A binder for this SET domain-containing protein from Candidatus Kaiserbacteria faces a chemically mixed surface, where charged side chains lie among aromatic and aliphatic ones and loops expose their backbone. Covering such a site displaces water, and the polar groups that lose it need new partners.

The target sequence is: MSSEPHAVRPRPGLGSGLFAARRFLKGEFVVEYTGERIPTSYADTLSSRYLFEVDDAWTIDAGEERHKGRFVNHSCAPNCEASARGGRIFIHAARAIAAGEELTIDYGDEYFDEFIRPVGCKCRQCSEQ

The starting minibinder, 67 residues long, is: QGVRIEVRRDAQGRTIYEVYIEENVFAFRVLPDGRLVLVEEPVYGLDPNEAFRFYIHANRVLARALR

Backbone model:
């Protein structure tokens, strides 16, 4: 019997995403953004699509598909939040999440909200209105 | 190596920073208050999420380079 709380599914025309396979309560752990821990200065030279900066010193590269956190996509109205602890990135439900919902975080930071929004965000939320 | 930054001027003399990641170019202008604004988007394939991930990386690399 599978105990996996989430599943990777295709999104037509939009690559893949990570989807809830069961209900999550607000604050519940969802997935860790695992990968190779590399110096951030080195990560800045790479063209990887799956870099997650932990801090100025360390970045996680989820280049291999076995790292399920890489499939958590961006949304301007996310249902999850990422937080750093002990050099690792943990993703938790920011609100109750029903089975079948796509698990999303806000990739942006203060910078996205100030600099990108005026030219248009292409996330699912912004594209749907 | 895999990421490089080039500088040019637009027709109004404003500085444009071009960040290259693989075959993609993200062009930014710096506003008077120091904010970066994307002024040219590259042509992407059919996966907007990967394009957005590259954009985030380009933005952070440039912001760090300008500090």
């Amino acid at each position: 019997m599978s105990s996996e709380p989430h599943a990777v599914r295709p999104r037509p025309g939009l690559g893949s995403g990570l989807f809830a396979a069961r209900r999550f309560l607000k604050g519940e752990f969802v997935v860790e953004y695992t990968g190779e821990r590399i110096p951030t200065s080195y990560a800045d030279t790479l063209s990887s699509r799956y870099l997650f900066e932990v801090d100025d010193a360390w970045t996680i590269d989820a280049g291999e598909e076995r790292h399920k956190g890489r499939f958590v996509n961006h949304s301007c109205a996310p249902n999850c939040e990422a937080s750093a602890r002990g050099g690792r990135i943990f993703i938790h439900a920011a609100r109750a999440i029903a089975a079948g919902e796509e698990l999303t975080i806000d990739y942006g930071d203060e910078y996205f909200d100030e600099f990108i929004r005026p030219v248009g965000c292409k996330c699912r939320q912004c594209s749907e209105q | 190596q895999g990421v490089r930054i080039e500088v040019r001027r637009d027709a109004q003399g404003r500085t444009i920073y071009e960040v290259y990641i693989e075959e993609n170019v993200f062009a930014f202008r710096v506003l008077p208050d120091g904010r970066l604004v994307l002024v040219e988007e590259p042509v992407y394939g059919l996966d907007p999420n990967e394009a957005f991930r590259f954009y985030i990386h380009a933005n952070r690399v440039l912001a760090r380079a300008l500090r």

All structures and binding effects here are computed, and none is measured. Substitutions are always in the binder, and each design is built on and compared with the baseline, the best design so far.

Benchmarked against the starting baseline, E50D+F52Y ranks higher for predicted binding. The start has no reliable placement on the target, whereas this design settles with its helix against the site. D50 forms a salt bridge with target R49, and Y52 rests against target H74, Y107 and F112. Either substitution could be responsible, and both are carried forward.

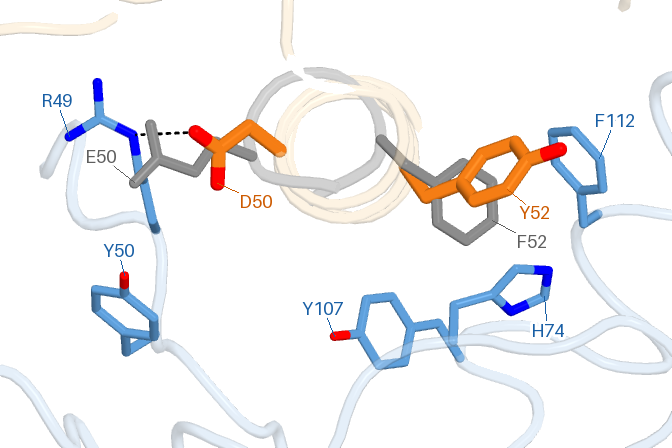
E50D+F52Y beside target R49, H74, Y107 and F112, with old side chains gray, new ones orange and target residues blue. These views use one predicted model apiece and draw its polar contacts as dashes; the text goes by what most predictions agree on, which may be fewer bonds.

The V3H+I21H+Y52L design is predicted to bind far more weakly than the baseline. Strand residues V3 and I21 originally touch target T45 and S47, respectively. With polar histidines there, and no ring at position 52 to meet the target's aromatics, the binder has no dependable placement. The three effects cannot be separated.

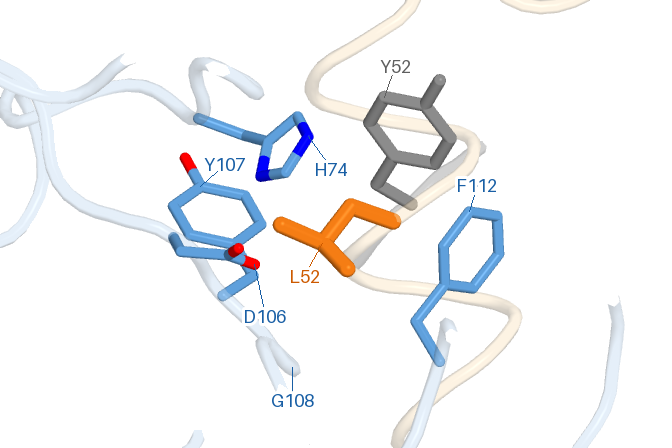
Y52L, overlaid on the earlier pose, near target H74, Y107 and F112.

The binder is altered by N49D+Y55F, and its modelled grip loosens. In the baseline helix, N49 lies against target N73 and Y55 against target F112. One substitution adds a negative charge and the other removes a hydroxyl, but the docking becomes too uncertain to show which matters.

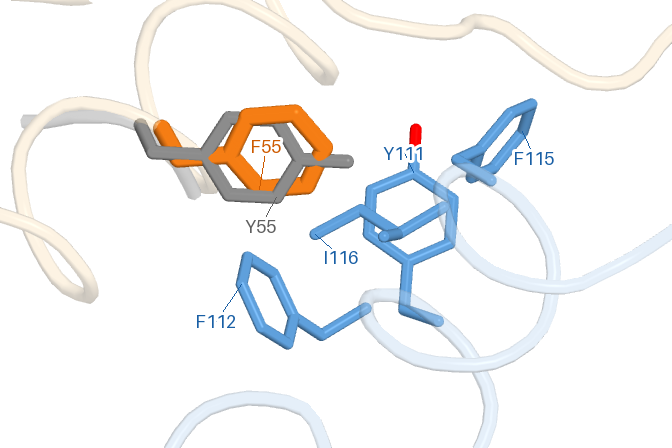
Y55F, overlaid on the earlier pose, near target Y111, F112, F115 and I116.

D50S+R53Y on the binder leaves predicted binding about flat. S50 hydrogen-bonds to target R49 in place of the salt bridge. Helix residue R53 lies against target R49, Y50 and Y107 and hydrogen-bonds to N73, Y107 and the R70 backbone. Y53 keeps contact with target R49, Y107 and N73 and bonds to the backbone of V72 and H74. Binder P42 gains target I116, while binder E22 loses its bridge to target R49 and binder N49 leaves target N73. Gains and losses plausibly cancel, and the baseline stays.

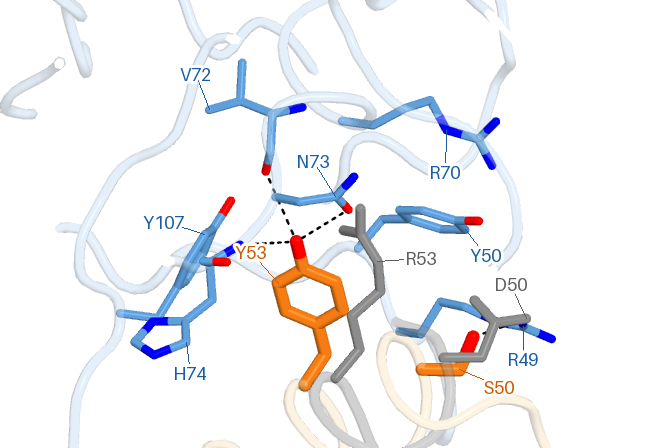
D50S+R53Y among target R49, Y50, R70, V72, N73, H74 and Y107.

Against the baseline, L36K+H57L ranks far lower for predicted binding. Strand residue L36 has no lasting target contact, but H57, on the helix, fits against target D44 and L51 and hydrogen-bonds to the L46 backbone. Leucine cannot make that bond, so H57L is the likelier reason that no clear binding mode emerges.

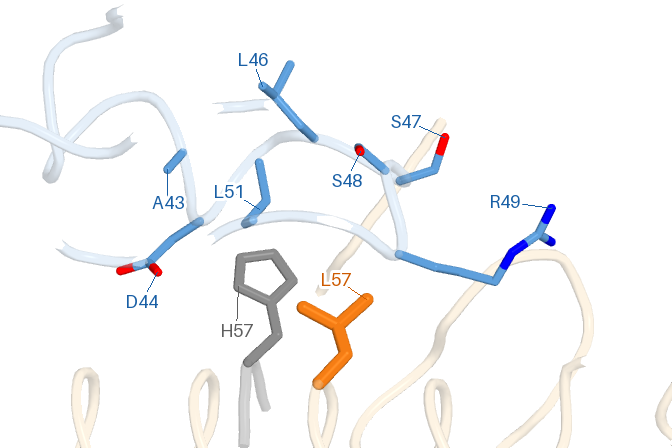
H57L near target D44, L46 and L51.

With E22V+D50E+N59Q, the binder is expected to bind more weakly than the baseline. Loop residue E22 touches target S47 and, like D50, pairs with target R49, while N59 has no stable partner. Removing one acid and lengthening the other may disturb that pairing, although the new complex is too uncertain to confirm it.

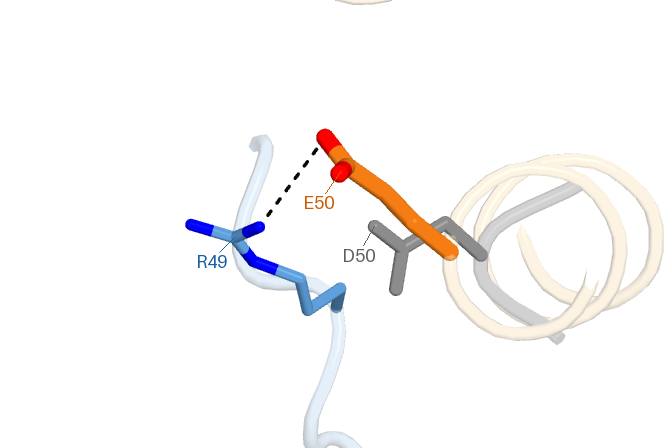
D50E beside target R49.

Altering the binder by N49D+R53E greatly loosens its predicted grip, and its position becomes unclear. Glutamate cannot replace the hydrogen bond that R53 donates to the target R70 backbone. The pair also puts two acids at positions bordering target N73, where they may repel each other.

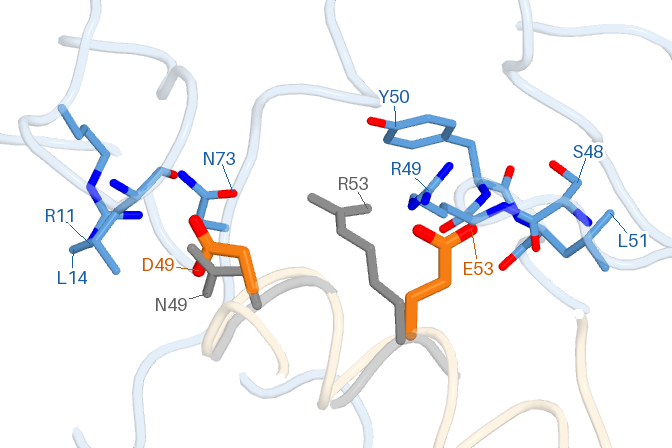
N49D+R53E, overlaid on the earlier pose, near target R49, Y50 and N73.

R64N on the binder sends computed binding sharply down. Near the end of the helix, R64 forms salt bridges with target D44, E53 and D56. Asparagine is shorter and neutral, and this substitution alone leaves the binder without a convincing placement. The acidic patch appears to need a long, positive side chain.

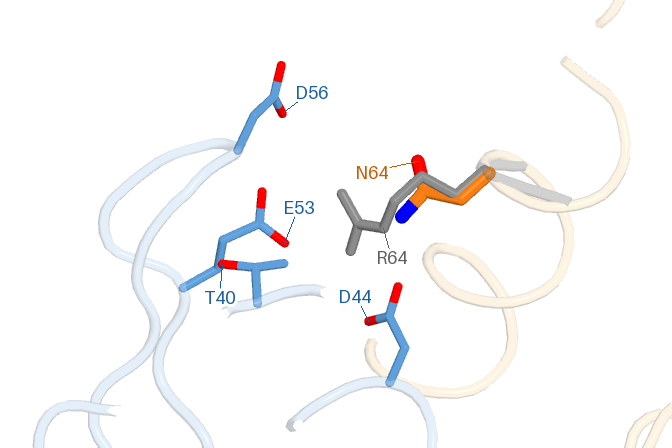
R64N, overlaid on the earlier pose, near target D44, E53 and D56.

Benchmarked against the baseline, N49D+Y52F ranks lower for predicted binding. It places an acid by target N73 and strips the hydroxyl from the ring facing target H74, Y107 and F112, and no trustworthy arrangement results. Every design containing N49D has fallen short, which casts suspicion on it without isolating it.

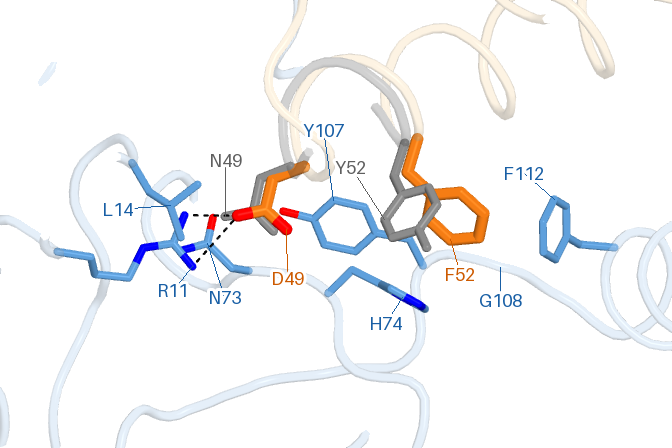
N49D+Y52F near target N73, H74, Y107 and F112.

Evaluated alone, R53L is predicted to bind more weakly than the baseline, with no settled docking. Leucine offers nonpolar surface but cannot hydrogen-bond to target R70, N73 or Y107. Since tyrosine keeps polar contacts and is tolerated alongside D50S, hydrogen bonding may matter more here than positive charge.

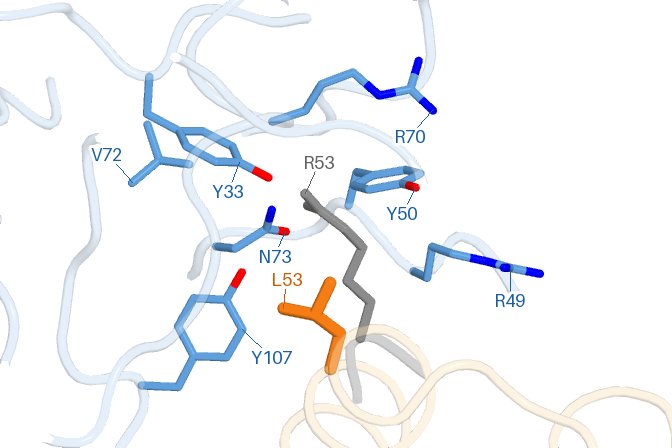
R53L among target R49, Y50, R70, N73 and Y107.

The binder is altered by G2L+E40V+R64H, and its modelled hold becomes much looser. In the baseline, G2 makes a backbone-to-backbone hydrogen bond with target T45, and E40 has no persistent contact. The new design cannot be placed reliably. Short, mostly neutral histidine probably serves the acidic patch as poorly as asparagine does, though the other substitutions may contribute.

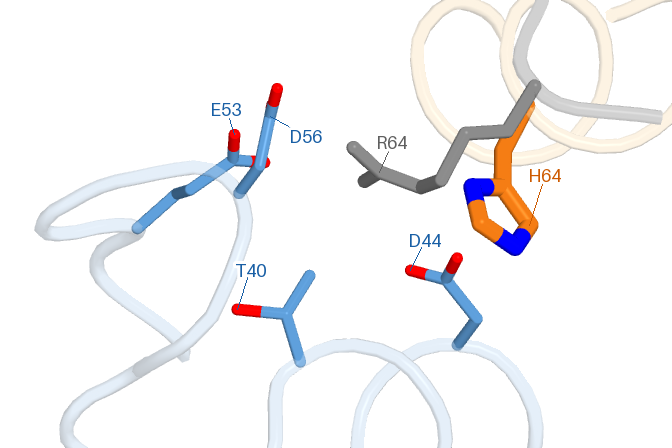
R64H, overlaid on the earlier pose, near target D44, E53 and D56.

D47Y on the binder moves predicted binding up. In the loop before the helix, aspartate touches only target L14, whereas tyrosine spreads across target G13, L14 and G15. Glycines leave the backbone accessible, which likely suits a flat ring. Binder P48 also gains target K122, and binder N49 now contacts and hydrogen-bonds to target Y107, although binder E22 loses its bridge to target R49. D47Y joins the baseline.

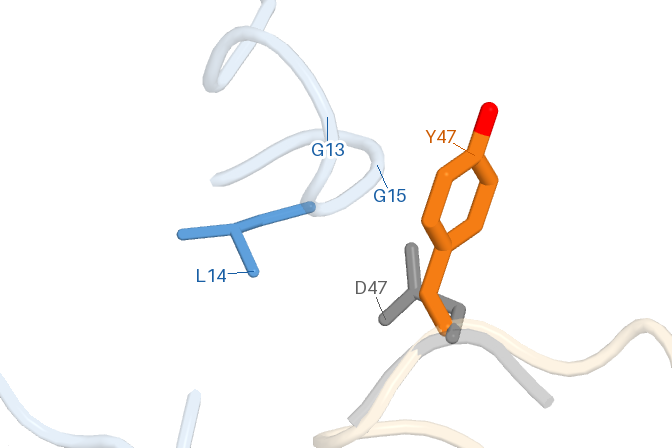
D47Y beside target G13, L14 and G15.

Compared with this baseline, V37Q+F54Y ranks higher for predicted binding. Y54, on the helix, keeps phenylalanine's contact with target R49 and adds packing against target S47 and a hydrogen bond to its backbone. Strand position 37 goes from no regular contact to grazing target F115, and binder Y52 picks up target I116. The new hydroxyl is the more obvious explanation, but it is not tested alone. Both substitutions are kept.

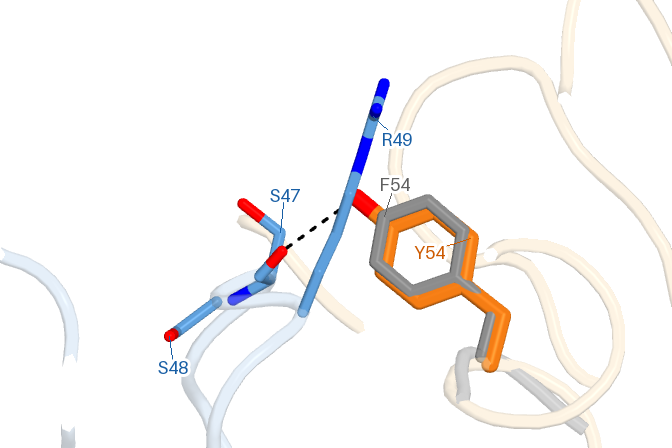
F54Y beside target S47, S48 and R49.

The I21F+L36I+D50Q design is expected to bind far more weakly than the baseline, and its orientation is unresolved. Neutral glutamine cannot keep the salt bridge from D50 to target R49, and phenylalanine may crowd target S47, where I21 sits. L36 only brushes target F115. Because D50S is tolerated alongside R53Y, lost charge may not be the whole explanation.

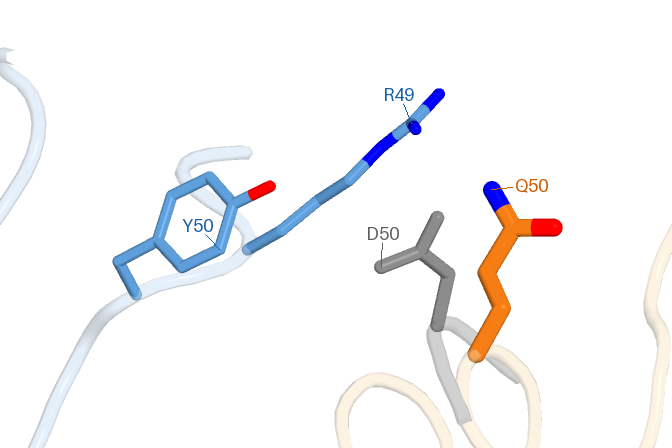
D50Q, overlaid on the earlier pose, near target R49 and Y50.

Altering the binder by R29L+Y52F loosens its predicted grip considerably. Strand position 29 has no consistent target contact before or after. F52 keeps target H74 and Y107 but loses I116, binder N49 lets go of target Y107, and binder Y54 stops packing against target S47. New contacts link binder V3, R53 and I56 to target T45, V72 and Y111, respectively. This mixed exchange does not readily explain so large a drop.

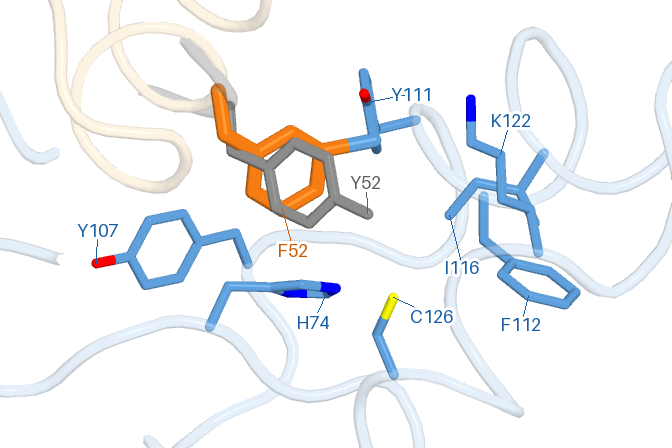
Y52F among target H74, Y107, Y111, F112 and I116.

G2A+R35E+L38F on the binder takes computed binding far below the baseline, with no well-defined complex. G2 lightly touches target T45 and S47, and L38 skims target F115. Strand residue R35 forms a salt bridge with target E114, so reversing its charge probably creates repulsion, though the added bulk at the other positions could also hurt.

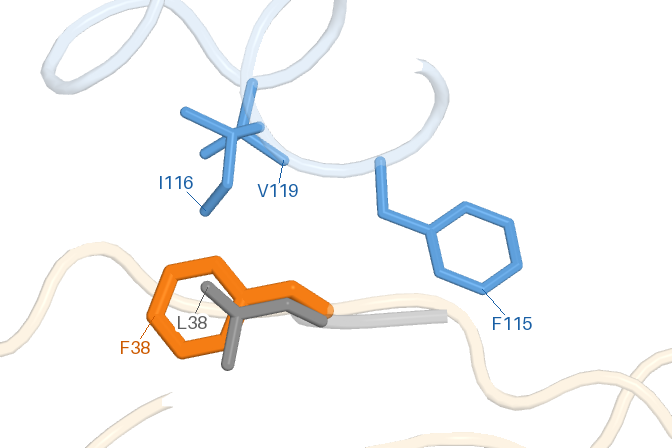
L38F, overlaid on the earlier pose, near target F115, I116 and V119.

Benchmarked against the baseline, E22A+L38E+R53A ranks far lower for predicted binding and finds no secure placement. The alanines remove the side chains that hydrogen-bond from E22 to target S47 and from R53 to target R70 and Y107, while E38 brings charge beside target F115. Harm from truncating R53 would agree with R53L, but all three may contribute.

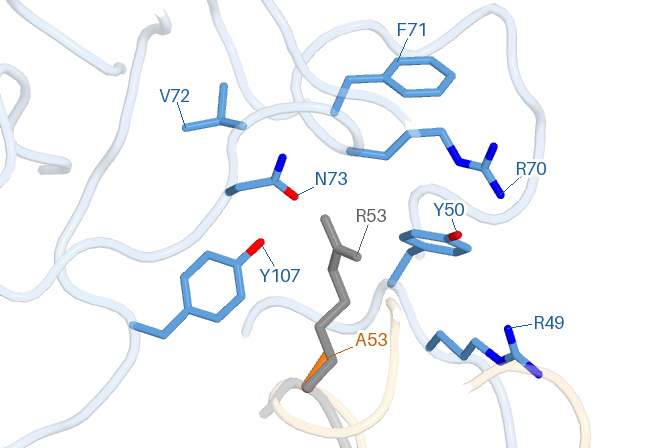
R53A, overlaid on the earlier pose, near target R49, Y50, R70 and Y107.

With P42E+Y52F+Y55V, the binder is predicted to bind more strongly than the baseline, and all three substitutions carry forward. Strand position 42 has no lasting contact either way. F52 retains target H74, Y107 and I116, V55 gives up tyrosine's contact with I116, and binder Q1 gains a backbone hydrogen bond with target T45. These contacts do not clearly explain the gain. Y52F also occurs in two weaker designs, so its partners seem to decide the result.

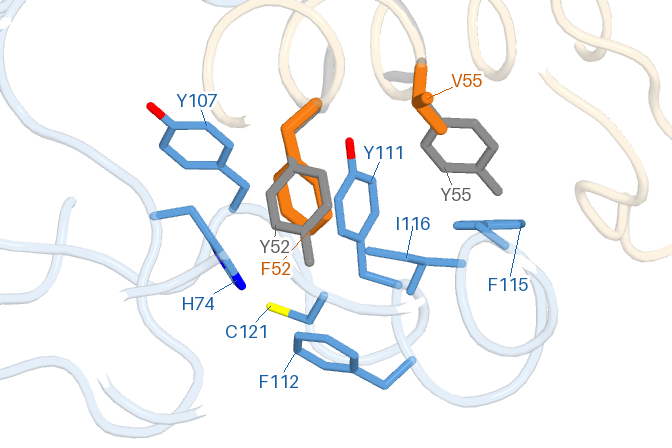
Y52F+Y55V near target H74, Y107, F112 and I116.

The binder is altered by D50K+R53D, and its modelled grip is greatly loosened, leaving no credible docking. Both charges are reversed. Lysine would face target R49 where aspartate pairs with it, and D53 lacks the reach and donors that arginine offers target R70, N73 and Y107. Either mismatch could account for the loss.

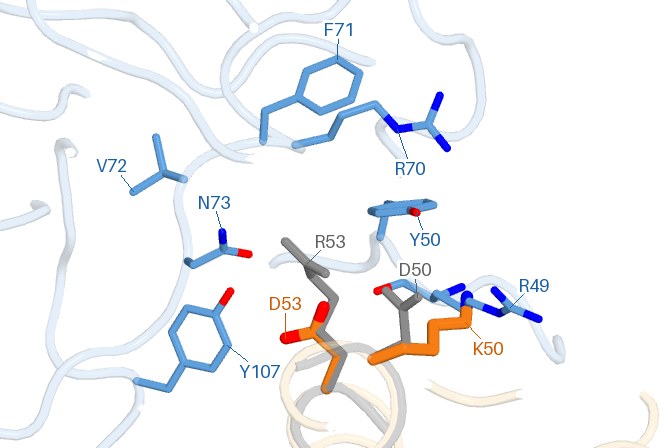
D50K+R53D, overlaid on the earlier pose, near target R49, R70, N73 and Y107.

The best design overall is the start plus V37Q+P42E+D47Y+E50D+F54Y+Y55V, with position 52 back at phenylalanine. Its predicted binding is far better than the start's, and its interface is modelled with confidence.

Its sequence is: QGVRIEVRRDAQGRTIYEVYIEENVFAFRVLPDGRLQLVEEEVYGLYPNDAFRYVIHANRVLARALR

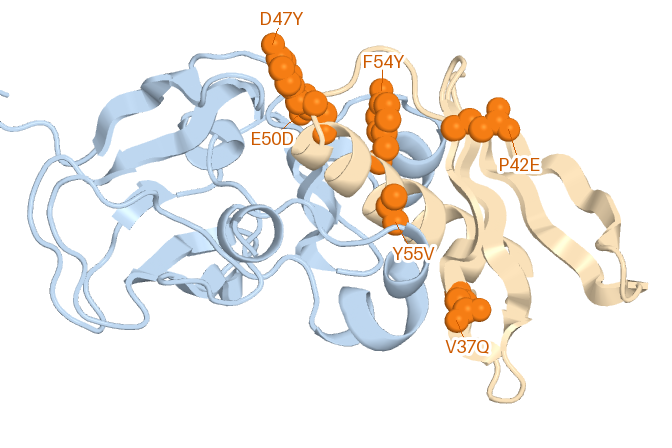
The final complex, with the target pale blue, the binder pale orange and side chains that differ from the start as orange spheres.

The predictions favor a binder whose helix carries most of the interface and matches the target's local charges. Binder R64 supplies a long cation for target D44 and E53, with binder R67 reaching target D56. Binder D50 pairs with target R49, and binder R35, from a strand, with target E114. Position 53 favors a large hydrogen-bond donor near target N73 and Y107, either arginine or, together with S50, tyrosine. Binder N49, Y54 and H57 add hydrogen bonds to the backbone of the target's loops.

For packing, the predictions favor tyrosine at binder position 47 over target G13 to G15, and an aromatic ring at 52, with no strict need for a hydroxyl, against target H74 and Y107. Binder V3, I21 and L38 provide aliphatic contacts from the strands. The evidence is cleanest for binder Y47, R53 and R64, each isolated by a single substitution. The changes to avoid are shorter, neutral residues at 64 and aliphatic ones at 53, and, less certainly, acids at 35, 49 or 53, lysine at 50 and leucine at 57.